The target was a DUF493 domain-containing protein from Chloroflexota.

Target sequence: MTEVDKSELRYPIVFPIKVIGLDEPDFEDFAVEIVRRHVPELLEENILSRLSSGEKYRSVSFQFIAESRAQVDELYAELTSHKRVLMIL

Starting nanobody, numbered sequentially along the chain: QLQLVETGGGLVKPGGSLRLSCVVSGFPISDHRMAWVRQAPGKELEWVSSISADGTETYYEDSVKGRFTISTDNAKNTLYLQMSSLKPEDTAVYYCARRGAYGKEDGYWGQGTQVTVSS

This is the structural model for those sequences.
Amino acid sequence: MTEVDKSELRYPIVFPIKVIGLDEPDFEDFAVEIVRRHVPELLEENILSRLSSGEKYRSVSFQFIAESRAQVDELYAELTSHKRVLMIL
Amino acid sequence: QLQLVETGGGLVKPGGSLRLSCVVSGFPISDHRMAWVRQAPGKELEWVSSISADGTETYYEDSVKGRFTISTDNAKNTLYLQMSSLKPEDTAVYYCARRGAYGKEDGYWGQGTQVTVSS
Repeated sequence: MTEVDKSELRYPIVFPIKVIGLDEPDFEDFAVEIVRRHVPELLEENILSRLSSGEKYRSVSFQFIAESRAQVDELYAELTSHKRVLMIL
Repeated sequence: QLQLVETGGGLVKPGGSLRLSCVVSGFPISDHRMAWVRQAPGKELEWVSSISADGTETYYEDSVKGRFTISTDNAKNTLYLQMSSLKPEDTAVYYCARRGAYGKEDGYWGQGTQVTVSS
């Protein structure tokens, strides 16, 4: 979340989110599966996965059209229910 | 109600040290994963470090590992970032934040504290 105050977002909106965790073999798939449950129209072009320079962490970035605050709230709730998610940006 | 207040920033020369503090009110930091995040002028937010709620697991972005130390003092409800061997690329506004600070319970980051590393 960079410049947008989440409490005042007007939907629908392009919503960027970055999910950070340890680079385990299935972390990208794990993050994608969660996001796809909340954004079924997620396209491969909307996903960017990046390994840290020391190769210990993975950042999976998503960009999608968020249709409502409820959608974003539910996505964040699911992501934060997992300790594998170290931070969401 | 919820408030996170960062202090300890300033101007420092390369190689110098600073200790950032984040005093939290409104929730116990011992119940949540906490993080430091920074933003350099014109750049996107960058995750710096995280600490587990019980304080036993710490994680660092690669460029700061070995130079920065995250810690907590639960009695003071305060999160810290000890920074050493500072480099010009560490120049940014530093925010403390709770993981998943979004939705109805949140979503609160502090106002930030400026760190400037310049010769």

Nothing was measured at the bench; all structures and effects on binding were computed predictions.

## Step 1: S50T/Y59L/G100Y

In the binder's CDR2, Ser50 hydrogen-bonded to the backbone of target Leu86, and Tyr59 lay against target Leu22, Tyr57 and Leu86. Gly100 in CDR3 grazed target Tyr76 and Thr80. Benchmarked against the starting design, the variant ranked far lower for predicted binding. It could not be placed reliably, though a tyrosine replacing glycine may have crowded the target helix.

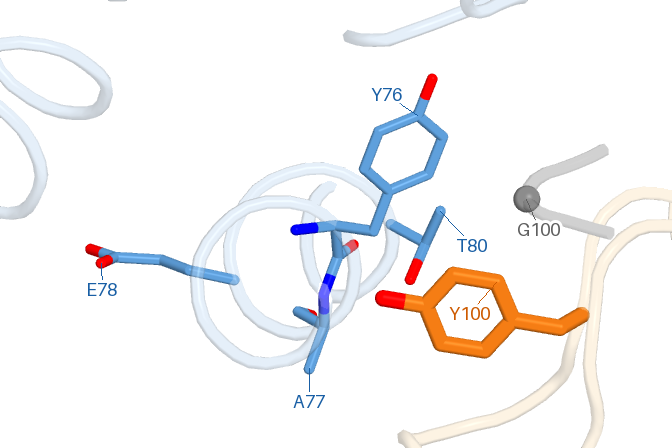
G100Y overlaid on the earlier pose near target Tyr76 and Thr80, with the old residue gray, the new one orange and the target blue. The close-ups each come from a single predicted structure, whose polar contacts are dashed; the discussion ignores those that don't recur across predictions.

## Step 2: Y59L/R99M/K104W

Y59L recurred with two CDR3 changes. Arg99 had hydrogen-bonded to the target backbone at Thr80, His82 and Val85, while Lys104 had no stable contact. Relative to the current lead, these changes greatly weakened the modelled association. No dependable pose emerged, but methionine cannot supply arginine's hydrogen bonds, which was one plausible cost.

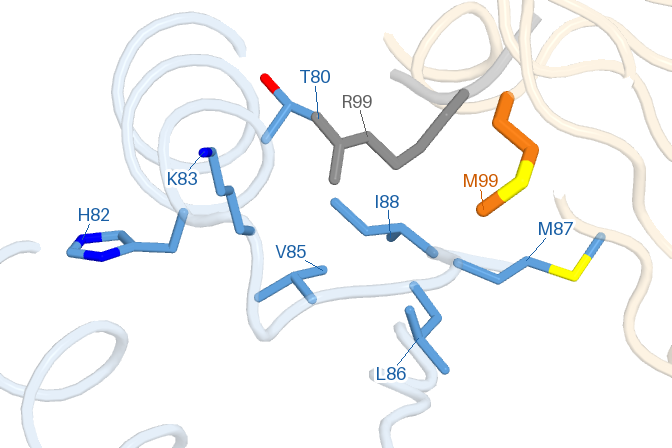
R99M beside target Thr80, His82 and Val85.

## Step 3: A35V/G100H/Y102Q

Ala35 in CDR1 rested on target Met87, Gly100 skimmed the target helix, and Tyr102 in CDR3 touched target Lys6, Val72 and Tyr76. With these changes, contact with the target was predicted to weaken sharply. The binding geometry was uncertain; extra bulk at two small positions or the loss of an aromatic ring could have contributed.

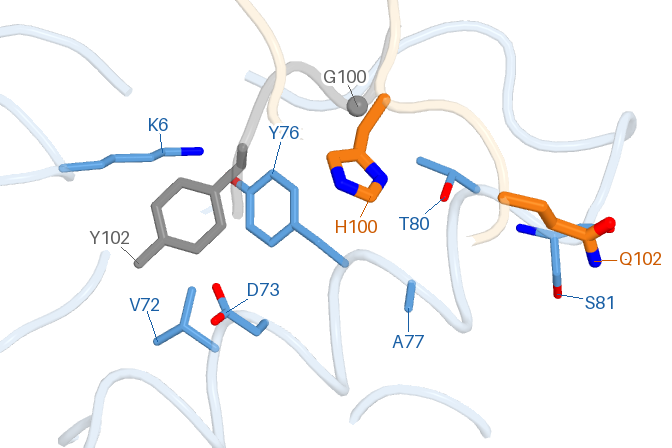
Y102Q/G100H overlaid on the earlier pose near target Lys6, Val72 and Tyr76.

## Step 4: R33M/A35I/K104Y

Arg33 in CDR1 hydrogen-bonded to the backbone of target Lys83 and leaned on target Leu86. Ala35 met target Met87, and Lys104 had no regular partner. The variant was predicted to lose much of its affinity. No pose was trustworthy, but as in step 3, a branched side chain may have fitted poorly in place of Ala35.

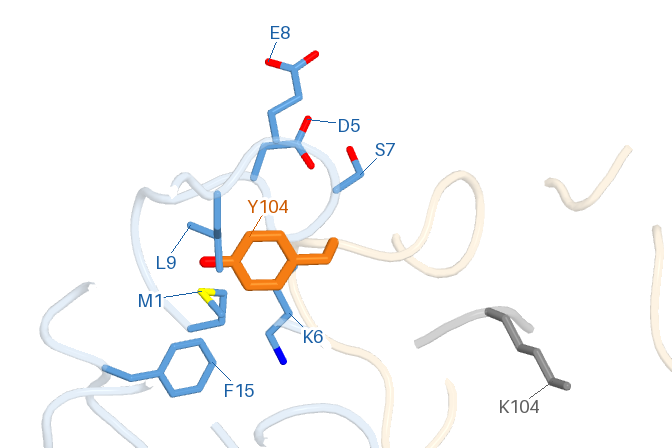
K104Y overlaid on the earlier pose near target Asp5, Lys6 and Ser7.

## Step 5: Y59H/R99Y/G100P

These changes replaced Tyr59 on the target's Leu22/Tyr57/Leu86 patch, Arg99 with its three backbone partners, and the lightly engaged Gly100. Modelled binding was impaired. With no reliable pose, the lost arginine bonds and a stiffer CDR3 were only possible explanations.

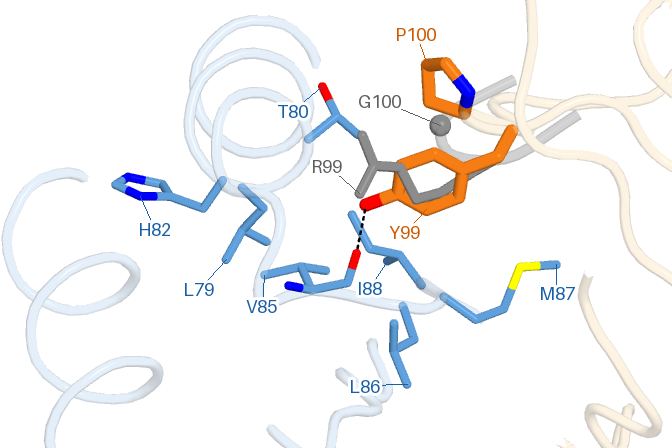
R99Y/G100P near target Thr80, His82 and Val85.

## Step 6: R33K/Y59D/G100D

Arg33 and Tyr59 both touched target Leu86, and Gly100 sat by target Tyr76 and Thr80. Under these changes, predicted affinity moved downward, leaving the starting design as the current lead. The pose was unresolved, although a charged aspartate would probably suit the hydrophobic patch beneath Tyr59 poorly.

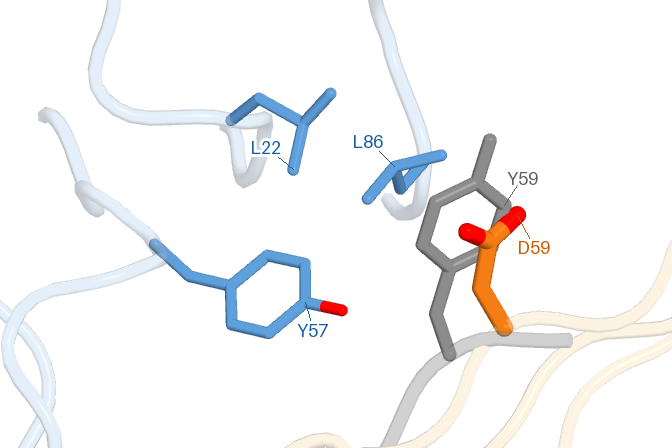
Y59D beside target Leu22, Tyr57 and Leu86.

## Step 7: R33M/T56S/K104Y

Arg33 contacted target Lys83 and Leu86, whereas Thr56 in CDR2 and Lys104 had no lasting contacts. Benchmarked against the current lead, the variant ranked far higher for predicted binding, and all three changes were carried forward.

Met33 lost the hydrogen bond but stayed on target Leu86, while Ser56 and Tyr104 remained unengaged. In the binder's framework, Val37 gained contact with target Met87, and Trp47 with target Leu86. An uncharged methionine may have let this hydrophobic area settle closer, though no change was tested alone. Step 4 had shared R33M/K104Y, which pointed to A35I as its likely liability.

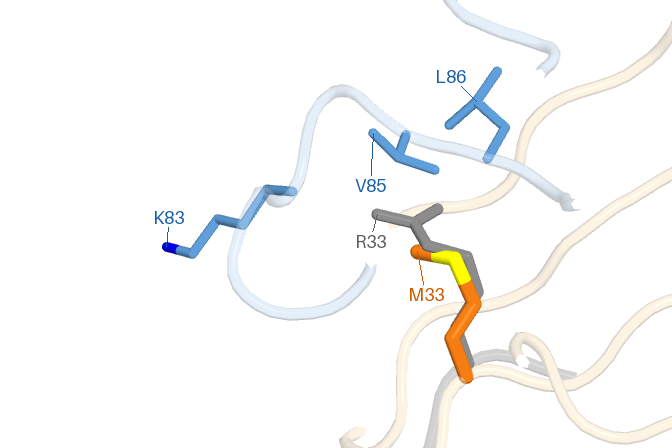
R33M beside target Lys83, Val85 and Leu86.

## Step 8: R98A/Y102W/Y104R

In CDR3, Arg98 grazed target Met87, Tyr102 now lay on target Phe15, Val72 and Tyr76, and Tyr104 had no stable partner. Relative to the current lead, these changes strengthened the modelled association, and the variant took over as lead.

Trp102 kept the tyrosine's contacts, added target Lys6 and Leu9, and hydrogen-bonded to target Asp73 and, through its own backbone, Lys6. Arg104 lay against target Glu3 and paired backbones with target Val4. Gly103 and Glu105 gained bonds to the target backbone at Met1 and Lys6, while Ala98 stayed marginal. The larger indole probably filled its site better as the loop engaged the target's N-terminus, but the credit could not be divided.

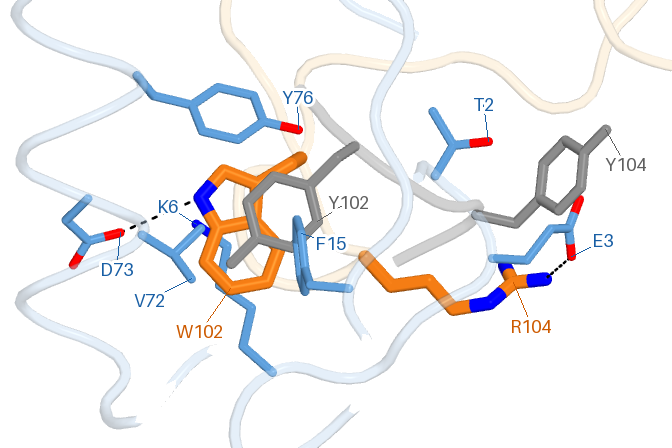
Y102W/Y104R among target Glu3, Lys6, Phe15, Asp73 and Tyr76.

## Step 9: M33E/E105K/D106W

Met33 rested on target Leu86. In CDR3, Glu105 hydrogen-bonded to target Lys6 and Ser7 near the like-charged target Asp5, and Asp106 formed a salt bridge with target Lys6. The variant was predicted to suffer a large loss of affinity and had no dependable pose. Removing the salt bridge and putting a charge against leucine may have outweighed any relief of repulsion.

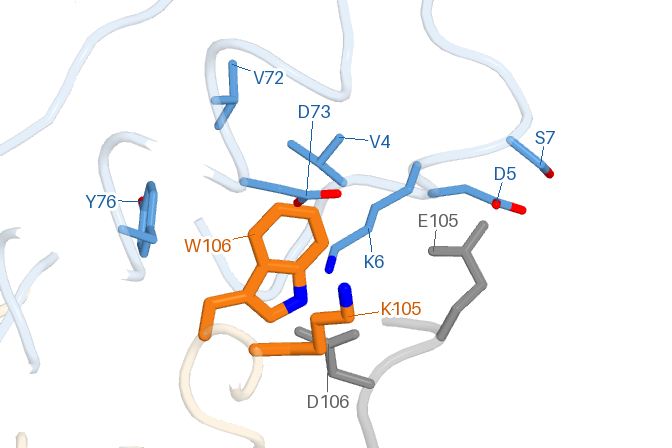
E105K/D106W overlaid on the earlier pose near target Asp5, Lys6 and Ser7.

## Step 10: R99Q/G100P/W102Y

Arg99 held the target backbone, Gly100 brushed target Tyr76, Thr80 and Ile88, and Trp102 filled the site around target Phe15. Computed binding was severely impaired.

The pose shifted, and Tyr59 lost target Leu22 and Tyr57. Gln99 bonded to the target backbone at Val85 and Leu86, Pro100's backbone bonded to target Thr80, and Tyr102 touched only target Ala77. The altered loop apparently disturbed CDR2 as well.

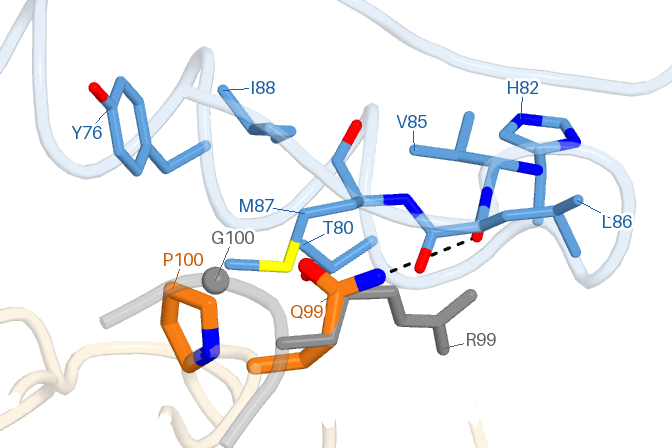
R99Q/G100P near target Thr80, Val85 and Leu86.

## Step 11: R99Y/G103F/R104K

Arg99 bonded to target Thr80, His82 and Val85, while Gly103 and Arg104 paired backbones with target Met1 and Val4. With these changes, contact with the target was predicted to weaken greatly. The binder could not be positioned with confidence. Tyrosine probably could not reproduce arginine's bonds, and phenylalanine may have restricted the loop.

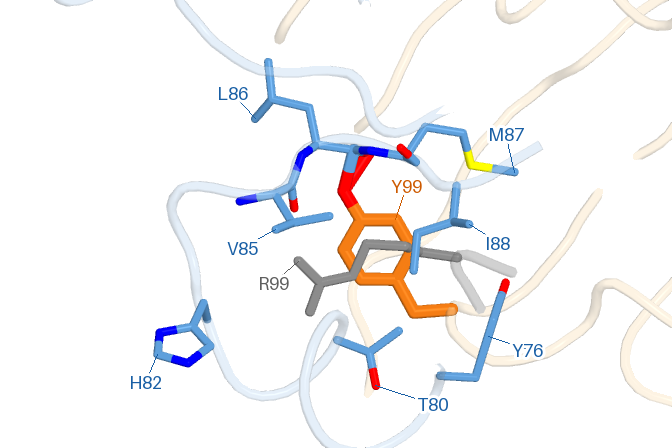
R99Y beside target Thr80, His82 and Val85.

## Step 12: G100P/W102Y/R104G

Gly100 made only glancing contacts, Trp102 spanned target Leu9, Phe15, Val72 and Tyr76, and Arg104 held target Glu3 and Val4. Under these changes, predicted affinity fell steeply.

Pro100 met target Tyr76 and Ile88, Tyr102 moved to target Ala77, and Gly104's backbone bonded to target Asp73. Bonds to the target's N-terminus were lost, suggesting that the loop could be misdirected even with Arg99 retained.

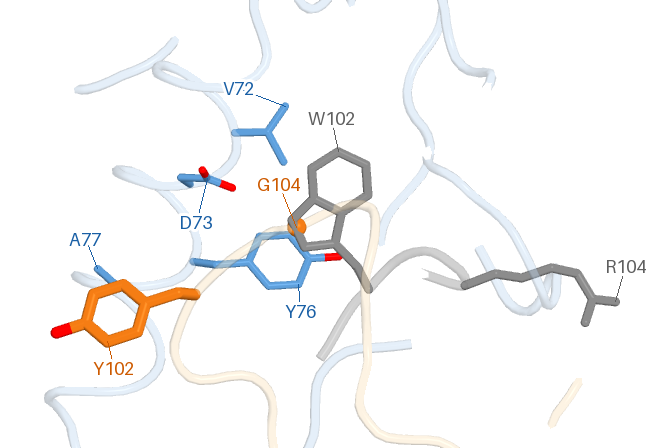
W102Y/R104G near target Asp73 and Ala77, with the old binder overlaid on the new pose.

## Step 13: R99Q/W102L/G103L

Arg99 had three target backbone partners, Trp102 bonded to target Lys6 and Asp73, and Gly103 paired with target Met1. Benchmarked against the current lead, the variant ranked far lower for predicted binding.

Of those three bonds, Gln99 kept only the one to target Val85. Leu102 made faint contacts, while Leu103 settled on target Lys6, Val72, Asp73 and Tyr76. This partial refilling of the tryptophan's site seemingly could not offset the lost hydrogen bonds.

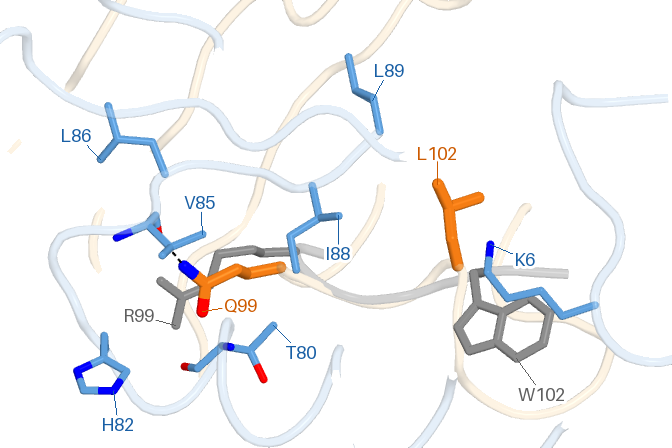
W102L/R99Q near target Lys6, Thr80 and Val85.

## Step 14: R99N/W102I/E105Y

Arg99 gripped the backbone around target His82, Trp102 reached from target Leu9 to Tyr76, and Glu105 bonded to target Lys6 and Ser7. The variant was expected to lose a great deal of affinity.

Asn99 bonded to the target backbone at Val85 and Ile88, Ile102 touched only target Tyr76, and Tyr105 lay on target Lys6 and Phe15. Asp106 gained a salt bridge with target Arg69, but pairing with target Met1 and Val4 disappeared. The smaller residues at binder positions 99 and 102 probably lacked reach.

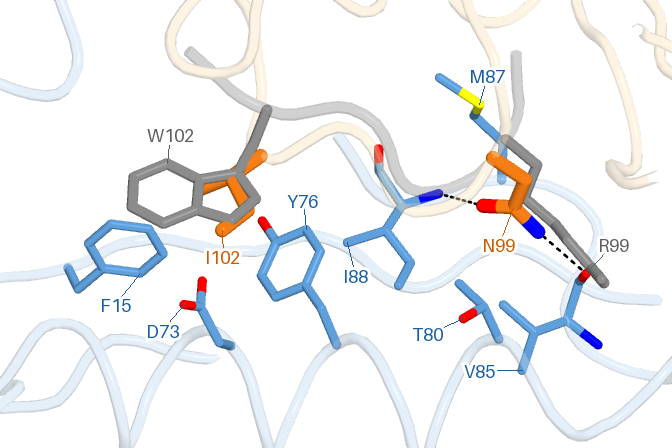
R99N/W102I near target Tyr76, Val85 and Ile88.

## Step 15: R99Q/W102S/G103P

These changes again replaced Arg99 by target His82, Trp102 by target Phe15 and Gly103 by target Met1. Relative to the current lead, they greatly weakened the computed association. Gln99 bonded only to target Val85, Ser102 touched target Tyr76, and Pro103 scarcely reached that same ring. Serine was probably too small for the site, and proline has no backbone NH to donate.

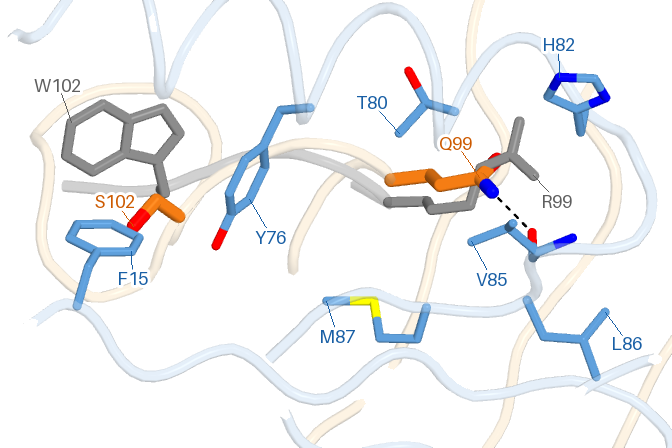
W102S/R99Q near target Phe15, Tyr76 and Val85.

## Step 16: G100P/W102Y/G103S

Gly100, by the target helix, and Gly103, paired with target Met1, lay on either side of the closely packed Trp102. Predicted binding was heavily impaired. Pro100 just brushed target Thr80, and neither Tyr102 nor Ser103 held a contact. Losing both glycines may have denied the loop its bound shape.

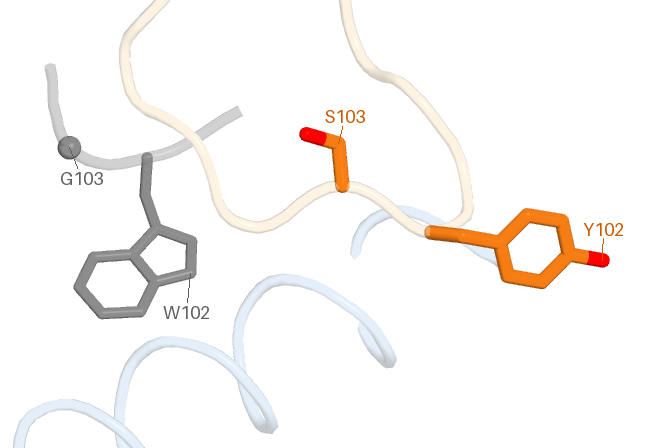
W102Y/G103S with the old binder overlaid on the new pose and no target residue near enough to draw.

## Step 17: G100P/W102Y/R104K

The same changes at Gly100 and Trp102, both near target Tyr76, came with lysine for Arg104, the partner of target Glu3 and Val4. Contact with the target was predicted to weaken sharply. None of the new residues engaged it steadily, so keeping a positive charge at binder position 104 seemed insufficient to hold the loop.

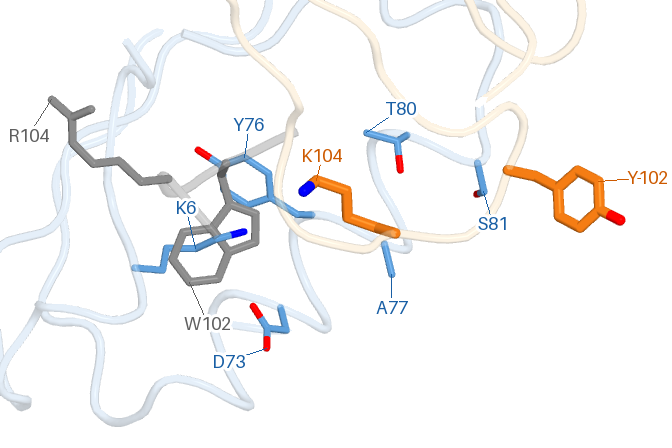
W102Y/R104K near target Lys6, Asp73 and Tyr76, with the old binder overlaid on the new pose.

## Step 18: M33R/W102Y/R104K

Met33, on target Leu86, and Trp102, by target Phe15, reverted to their starting residues, while Arg104, on target Glu3, became lysine. Under these changes, modelled affinity dropped a long way.

Arg33 regained its bond to target Lys83, but Tyr102 only grazed target Lys6, and Lys104 only grazed target Arg69. The loop lost contacts even without a proline, suggesting that Trp102, Arg104 or both helped to seat it.

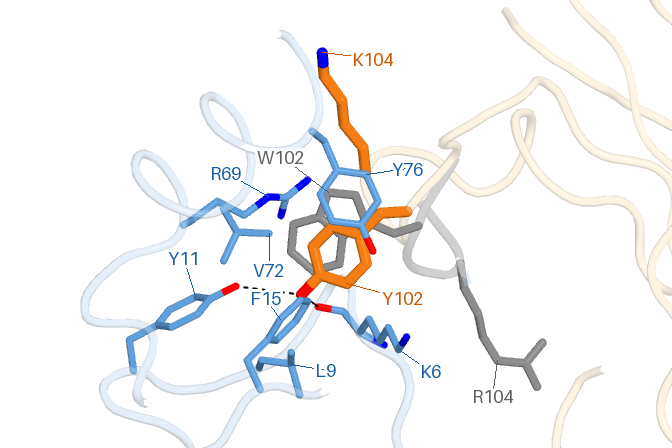
W102Y/R104K near target Lys6, Phe15 and Arg69.

## The design and its interface

The best design came from step 8 and carried R33M/T56S/R98A/Y102W/K104R. It ranked far above the start for predicted binding, with moderate confidence in its interface.

Final sequence: QLQLVETGGGLVKPGGSLRLSCVVSGFPISDHMMAWVRQAPGKELEWVSSISADGSETYYEDSVKGRFTISTDNAKNTLYLQMSSLKPEDTAVYYCAARGAWGREDGYWGQGTQVTVSS

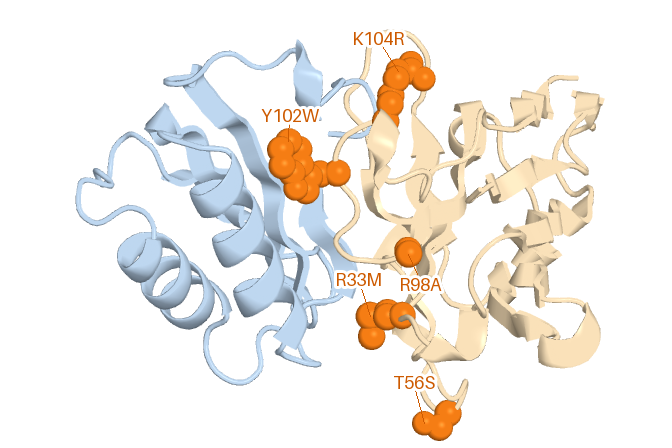
The final complex, with the target pale blue, the binder pale orange and the changed side chains as orange spheres.

The predictions favored hydrophobic cover for target Leu86, Met87 and Leu89, supplied by binder Met33, a small Ala35, and framework Val37, Trp47 and Trp109. Binder Tyr59 extended that cover to target Leu22 and Tyr57. Polar support came from binder Ser50 on the target backbone, Glu44 at target Lys18, and Asp62 at target Ser52 to Gly54.

In CDR3, they favored a long donor of several hydrogen bonds, Arg99, and a large aromatic, Trp102, able to bond to target Asp73. Glycines at binder positions 100 and 103 probably let Arg104, Glu105 and Asp106 follow the target's N-terminal segment.

They disfavored variants that enlarged binder Ala35, replaced Tyr59, Arg99 or Trp102, or gave up either glycine. Because every step combined three changes, each of these preferences remained an inference.